Student: What surface of the target does the binder cover?

Tutor: A face built from helices, strands and loops on RelE, an addiction module toxin from the Patescibacteria group.

Student: The target sequence is MQYVFKGNSVKEFSKLHKKAQSQIKQKLDFYMSAQSPLDFAEHLTDFELGEYRFRIGDYRVAFDVENNTVKILKVGHRKDVYK

The starting binder, a 92-residue minibinder, is QEEEKKSVKEVLAKAKALAKEGYSAQIILDVLGDGFEDLFKAKAKGLSKEEAERVEMNKLEVLAKLNKFHRKSKDPKALIELGEKEINKYFQ

This is the structural model for those sequences.
């Protein structure tokens, strides 16, 4: 399974410290290589951006799945991305 | 060990209190997920690379079970019961 950053998530990701960027990419690569990557994701019930969310350290990555691709829509710190 | 057990109790107590107040299963999942992540992070501190990787895999197993359950059931109380069962495999 592949992943891409879409829309505002590109800017959100680029603003993170390099350590956080590396941690997020490393975990995303691990999840995408798994037999069932969505096992690591929450299914969101009251989402405005993204049907799913990964937990990566203190960061949250909201996404949709389209054409067997994780489309990342939002990246932020866990305290900033909760409704 | 006693400190770890207290922390598990605190995470579960917070989740239980929120469930009694009528918060959704999604909120309960968030609280359990955040609390359990913090517990596993503390457990991995100071361990060898191999042991820390084992702790990480244990964390992923617990969280994956909660995620799978939540997809099938939106029952806050049942989610907490599953969380308690799974976390106690590693923190008792």
């Amino acid at each position: 399974m592949q992943y891409v950053f879409k829309g505002n998530s590109v800017k959100e990701f680029s603003k993170l410290h390099k350590k956080a960027q590396s941690q997020i990419k490393q975990k995303l690569d691990f999840y995408m290589s798994a037999q069932s990557p969505l096992d690591f994701a929450e299914h969101l019930t009251d989402f405005e951006l993204g049907e799913y969310r990964f937990r990566i350290g203190d960061y949250r990555v909201a996404f949709d799945v389209e054409n067997n691709t994780v489309k990342i829509l939002k990246v932020g710190h866990r305290k900033d991305v909760y409704k | 060990q006693e400190e770890e057990k207290k922390s598990v109790k605190e995470v579960l107590a917070k989740a239980k209190a929120l469930a009694k107040e009528g918060y959704s299963a999604q909120i309960i999942l968030d609280v359990l997920g955040d609390g359990f992540e913090d517990l596993f992070k503390a457990k991995a501190k100071g361990l060898s690379k191999e042991e820390a990787e084992r702790v990480e895999m244990n964390k992923l197993e617990v969280l994956a079970k909660l995620n799978k359950f939540h997809r099938k059931s939106k029952d806050p109380k049942a989610l907490i019961e599953l969380g308690e069962k799974e976390i106690n495999k590693y923190f008792q």

How are its variants judged?

Tutor: Every structure and every verdict on binding is predicted from a modelled interface, and none is measured. Each variant is compared with the reference, the best design so far.

Student: What about the binder mutations Asp34Val, Leu60Val, Asn67Lys and Lys74Gln together?

Tutor: The starting binder has no reliable placement, so the old residues have no assignable partners. The variant is inferior by the score. Its position is also uncertain, so contacts cannot explain why.

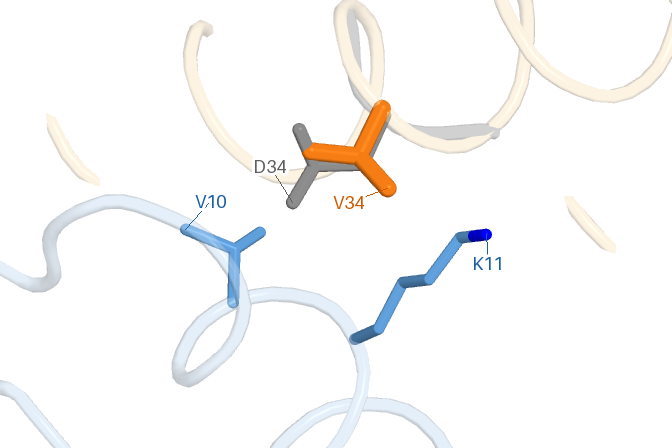
Asp34Val near target Val10 and Lys11, with the old binder overlaid on the new pose, the old side chain gray, the new one orange and target residues blue. Dashes in these pictures mark polar contacts in a single prediction; only those that persist from model to model count as bonds in the text.

Student: And Asn67Arg alone, in helix 3?

Tutor: This is predicted to be harmful. Neither version docks convincingly, leaving the cause open.

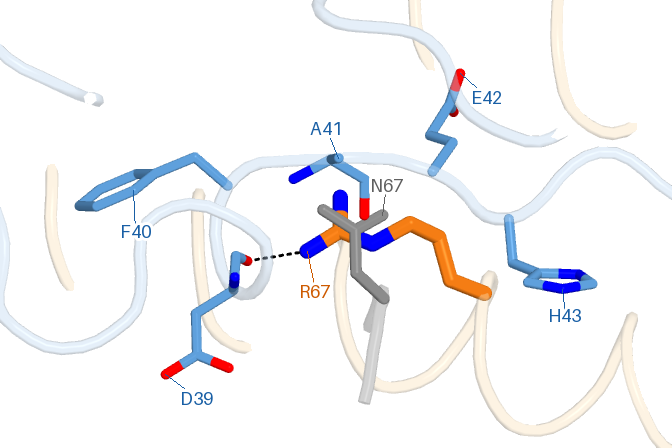
Asn67Arg beside target residues Asp39 to His43.

Student: Suppose we combine Leu29Lys, Asp34Gly, Glu37Val and Glu56Asp, again with no known partners.

Tutor: The set is expected to reduce affinity. The binder still has no settled position, and no single mutation can be blamed.

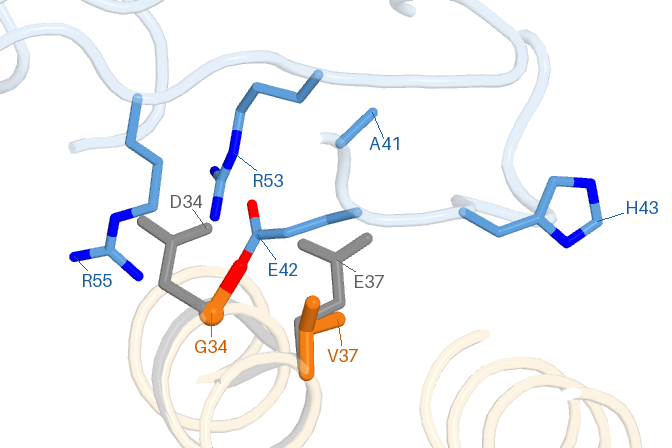
Asp34Gly and Glu37Val near target Glu42, Arg53 and Arg55, with the old binder overlaid on the new pose.

Student: What does Arg71Gln do in helix 3?

Tutor: It is inferior by the score. A positive charge goes, but without a trustworthy pose I cannot tie that to a contact.

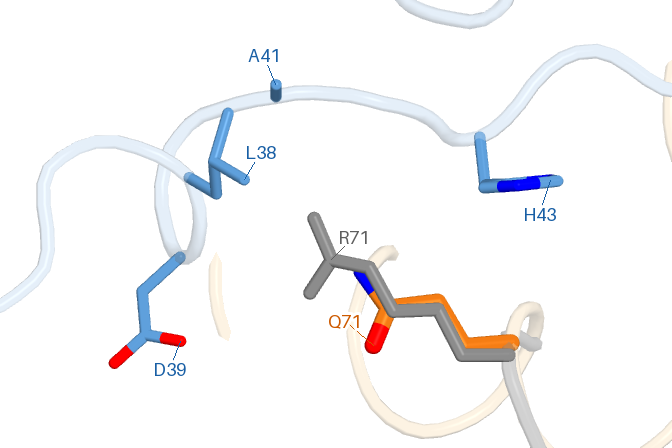
Arg71Gln with target Leu38, Asp39, Ala41 and His43.

Student: How about Ala64Val, on the same helix?

Tutor: The modelled interface improves, and this becomes the reference. There is now a credible pose, with Val64 against target Asp39 and Phe40. Its extra methyl groups probably fill space that alanine leaves open.

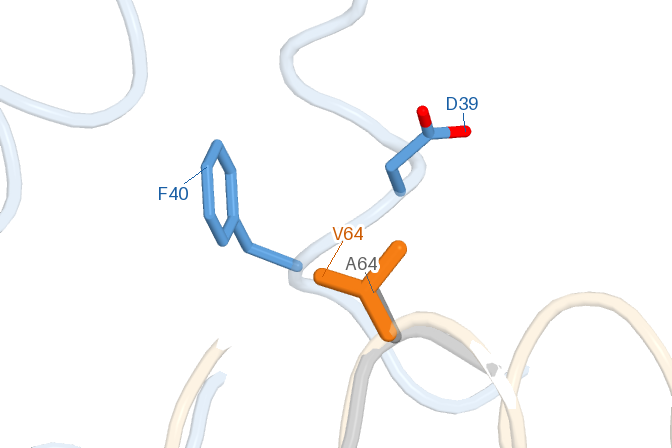
Ala64Val with target Asp39 and Phe40.

Student: Binder Leu60 rests on target Phe40, and Val64 on Asp39 and Phe40. What happens with Leu60Trp and Val64Ser?

Tutor: The pair is predicted to be very harmful, and the pose becomes unreliable. Tryptophan may crowd the patch, or serine may offer too little nonpolar surface; this variant cannot separate them.

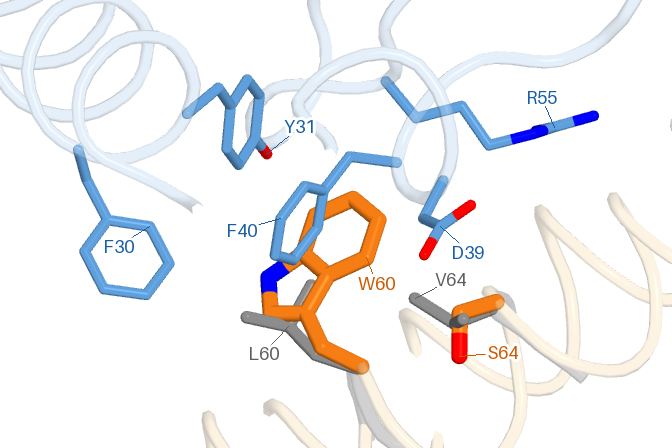
Leu60Trp and Val64Ser near target Phe30, Tyr31, Asp39 and Phe40.

Student: What if only that valine changes, as Val64Asp?

Tutor: The modelled interface deteriorates sharply, leaving no dependable pose. A carboxylate would probably be repelled by target Asp39 and sit poorly against Phe40. Alanine, valine and aspartate together suggest a preference for some nonpolar bulk.

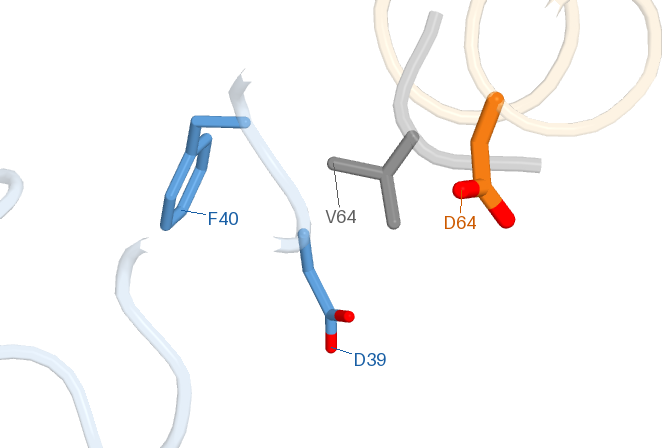
Val64Asp with target Asp39 and Phe40.

Student: Binder Arg71 hydrogen-bonds to the backbone of target Leu38 and Ala41. How does Arg71Tyr fare?

Tutor: It is expected to reduce affinity greatly, and the docking becomes uncertain. Arginine's long, flexible arm can offer hydrogen bonds to several backbone carbonyls, which a rigid tyrosine presumably cannot reproduce.

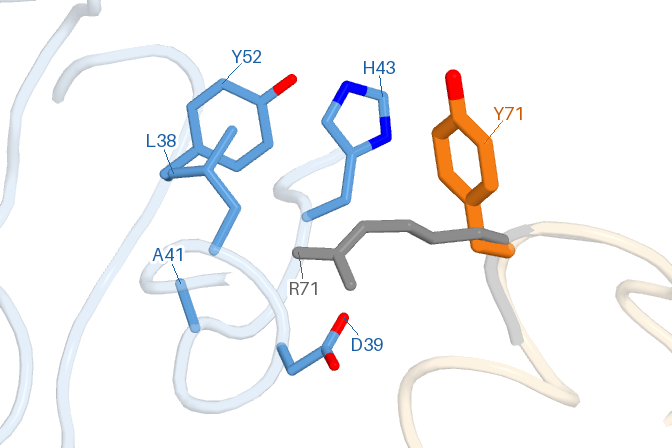
Arg71Tyr overlaid on the earlier pose, near target Leu38, Ala41 and His43.

Student: Binder Met57 lies against target Phe30. What about Met57Trp?

Tutor: That is far inferior by the score, with no convincing placement. Methionine can bend around an aromatic ring, whereas tryptophan may be too bulky here.

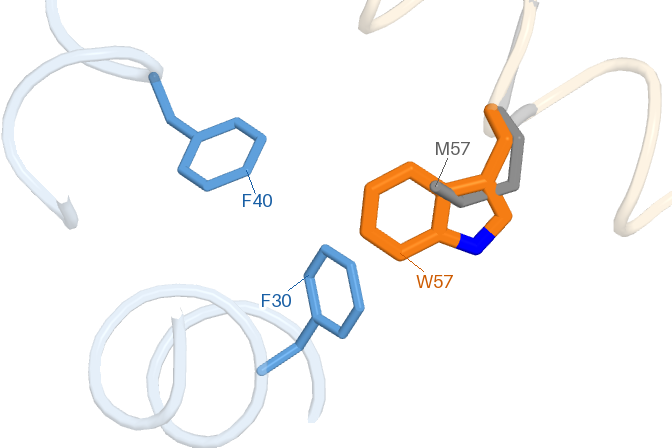
Met57Trp overlaid on the earlier pose, with target Phe30 and Phe40.

Student: And Glu56Ala, where the glutamate forms a salt bridge with target Lys27?

Tutor: It is predicted to be strongly harmful, and confidence in the pose disappears. Alanine cannot pair with lysine, so that bridge likely helps hold helix 3 in place.

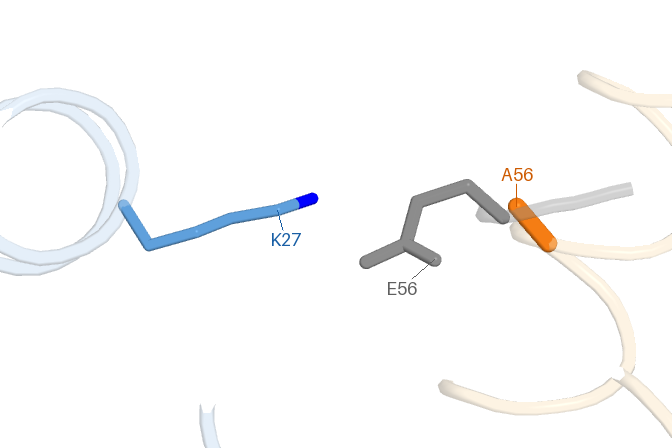
Glu56Ala with target Lys27.

Student: Binder Leu63 has no consistent contact with the target. What does Leu63Trp do?

Tutor: It is expected to enhance affinity and is carried forward. Trp63 hydrogen-bonds to the backbone of target Phe40 and nestles against Phe40, Glu42 and Arg55, apparently spanning a gap that leucine cannot. Elsewhere, binder Gln26 gains a hydrogen bond to the target's Thr45 backbone and Arg71 pairs with target Asp39, while Asn67 stops resting on target Ala41.

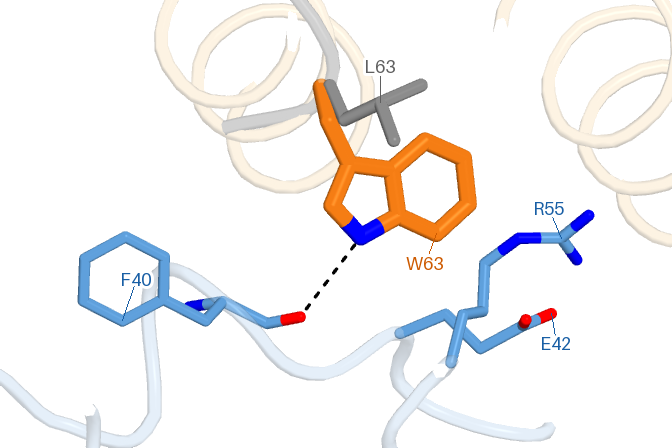
Leu63Trp with target Phe40, Glu42 and Arg55.

Student: Consider Glu53Tyr with Leu60Glu. Binder Glu53 has no regular partner, while Leu60 now touches target Phe30 and Phe40.

Tutor: The variant is superior by the score and becomes the reference. Tyr53 only grazes target Phe30. Glu60 forms a salt bridge with target Lys27, hydrogen-bonds to Tyr31 and lies against Tyr31 and Phe40. Glutamate seems suited to this polar rim of an aromatic patch, though neither mutation is isolated.

Helix 2 also changes: binder Asp30 and Asp34 gain backbone hydrogen bonds with target Arg55 and Arg78, respectively. Binder Glu37 trades its bridge to Arg55 for contact with Gly57, and Gln26 lets go of target Leu44 and Thr45.

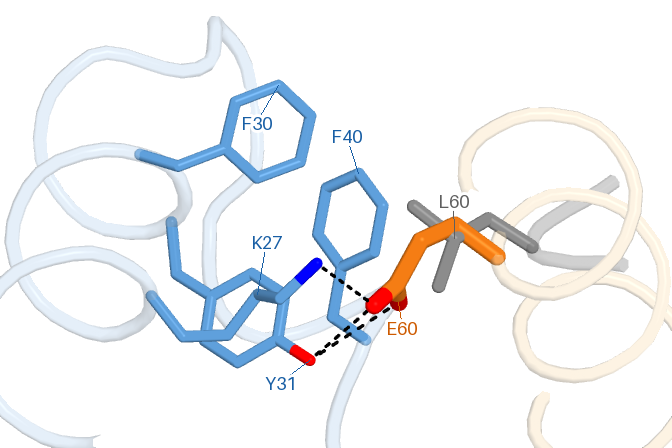
Leu60Glu with target Lys27, Phe30, Tyr31 and Phe40.

Student: What about Asp34Met with Asn67Lys? Binder Asp34 pairs with target Arg55 and Arg60 and touches Arg78. Asn67 hydrogen-bonds to the target's Phe40 and Ala41 backbone and contacts Ala41 and Glu42.

Tutor: The modelled interface deteriorates badly, and no reliable pose remains. Methionine cannot balance the arginines, and lysine may be too long for asparagine's backbone bonds. Either could be responsible.

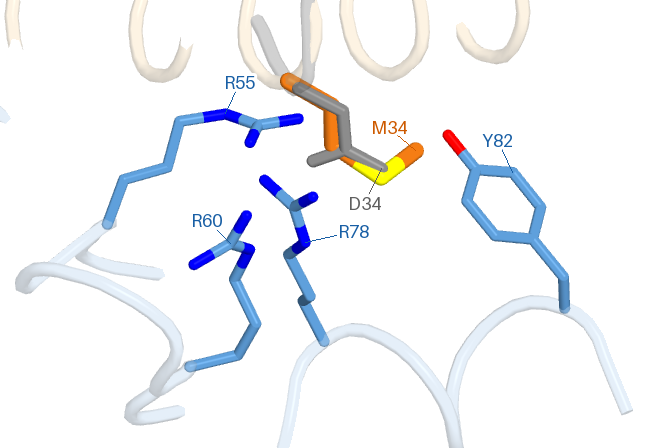
Asp34Met overlaid on the earlier pose, with target Arg55, Arg60 and Arg78.

Student: Binder Arg71 still holds the target's Leu38 and Ala41 backbone, and now touches His43. What of Arg71Gly?

Tutor: It is predicted to be harmful. Gly71 makes no lasting contact, and binder Asp30 loses its backbone bond with target Arg55. With glutamine and tyrosine also inferior, arginine's reach and hydrogen bonding seem to matter.

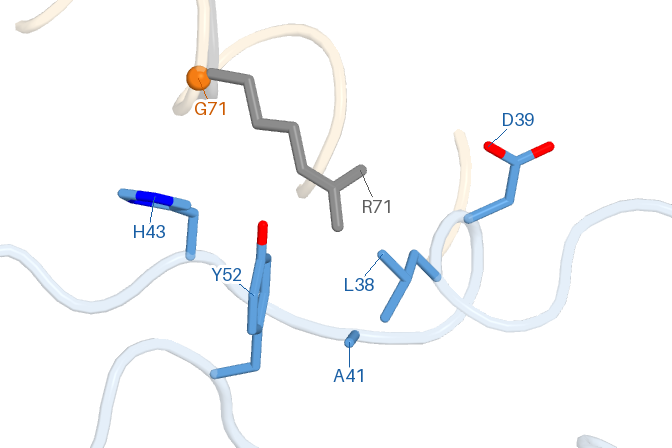
Arg71Gly near target Leu38, Ala41 and His43.

Student: Take Asp38Asn, Met57Trp, Glu60Arg and Arg71Gln together. Binder Asp38 pairs with target Arg78, and the others have the contacts already described.

Tutor: Affinity is expected to be greatly reduced, and the placement becomes doubtful. Asparagine removes a charge facing target Arg78, and Arg60 would bring a positive one toward target Lys27. The other two mutations are each unfavorable alone in earlier backgrounds, so blame cannot be apportioned.

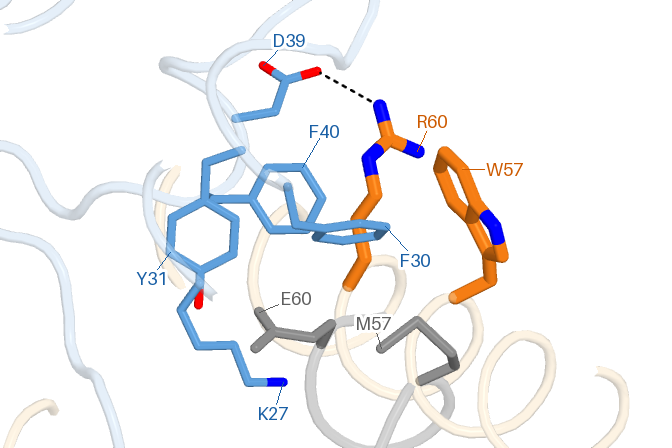
Glu60Arg and Met57Trp near target Lys27, Phe30, Tyr31 and Phe40.

Student: Binder Lys41 forms a salt bridge with target Asp58. Does Lys41Arg change anything?

Tutor: It is predicted to be helpful, and the reference takes it on. Arg41 keeps the bridge, although it approaches the like charge of target Arg78. Its broader charged group may engage the aspartate better, but the contacts alone don't explain the gain.

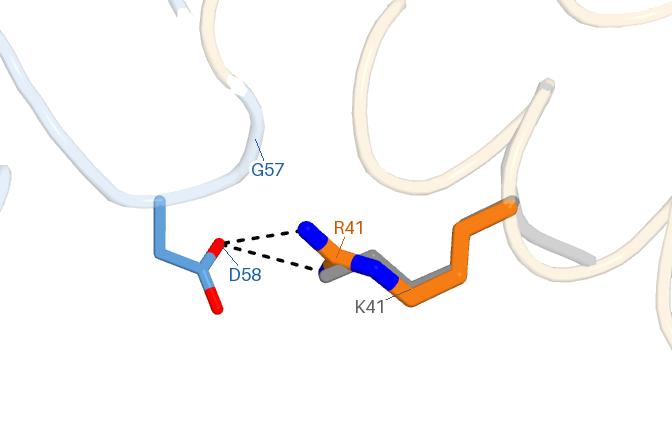
Lys41Arg with target Gly57 and Asp58.

Student: What about Leu39Ile, Glu56Asp, Lys65Ala and Leu82Val? Of these binder residues, only Glu56 has a steady partner, target Lys27.

Tutor: The modelled interface improves, and all four are kept. Asp56 preserves the bridge, so the shorter acid appears acceptable in this background. The other three still make no regular contact, and binder Lys59 now lies near the like-charged Lys27. Nothing here clearly accounts for the improvement.

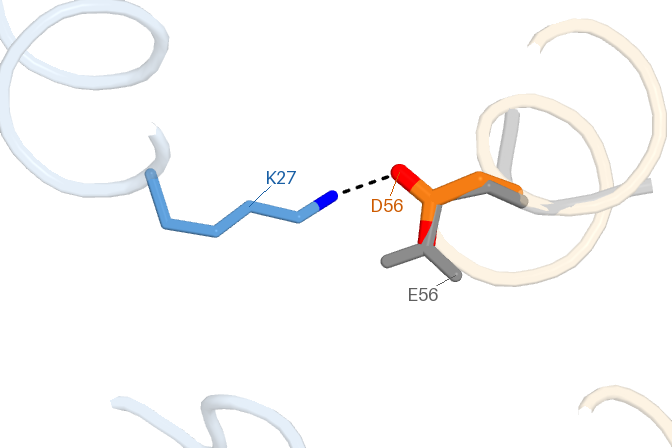
Glu56Asp with target Lys27.

Student: And Leu29Val, Asp30Phe, Glu37Lys and Lys68Arg? Binder Leu29 touches target Glu42; Asp30 lies near that acid but pairs with Arg53 and Arg55; Glu37 rests on Gly57; and Lys68 lies against Asp39 in a salt bridge.

Tutor: This variant is far inferior by the score and lacks a credible pose. Removing two acids and adding a lysine beside an arginine-rich surface is a plausible cause, though no mutation is tested separately.

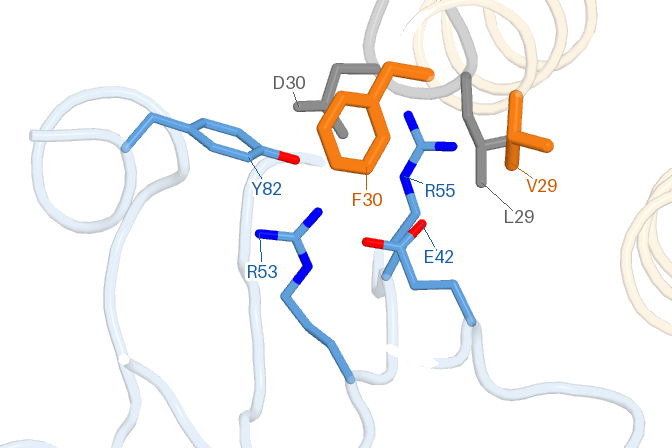
Asp30Phe and Leu29Val near target Glu42, Arg53 and Arg55.

Student: Which design is best overall?

Tutor: The one carrying Leu39Ile, Lys41Arg, Glu53Tyr, Glu56Asp, Leu60Glu, Leu63Trp, Ala64Val, Lys65Ala and Leu82Val. It is far superior to the start by the score, with a confidently predicted interface.

Its sequence is QEEEKKSVKEVLAKAKALAKEGYSAQIILDVLGDGFEDIFRAKAKGLSKEEAYRVDMNKEEVWVALNKFHRKSKDPKALIEVGEKEINKYFQ

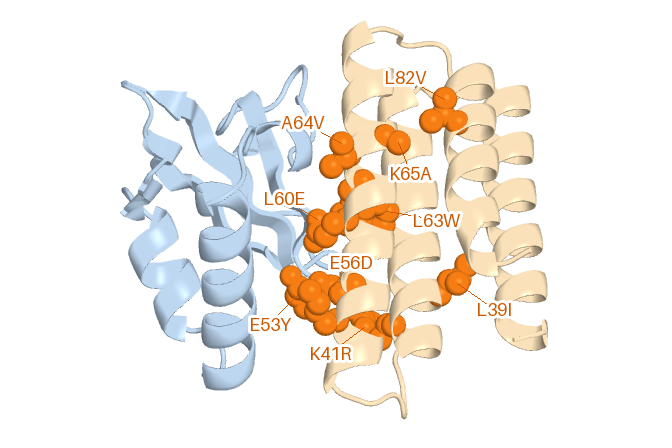
The whole complex, with the target pale blue, the binder pale orange and side chains differing from the start as orange spheres.

Student: So what does this target want from a binder?

Tutor: On helix 2, the predictions favor acids at 30, 34 and 38, facing target Arg53, Arg55, Arg60 and Arg78, although those positions change only in combinations. They also favor Arg41 opposite target Asp58.

On helix 3, they favor acids at 56 and 60 for target Lys27, flexible Met57 on Phe30, and nonpolar Val64 on Asp39 and Phe40. Asn67 and Arg71 hold the target's backbone around Ala41, while Lys68 pairs with Asp39. Trp63 is favorable when introduced, but is not among the final design's steady contacts, so its lasting role is uncertain.

The predictions argue against stripping acids from beside the target's basic residues, putting tryptophan at 57 or aspartate at 64, and replacing the arginine at 71.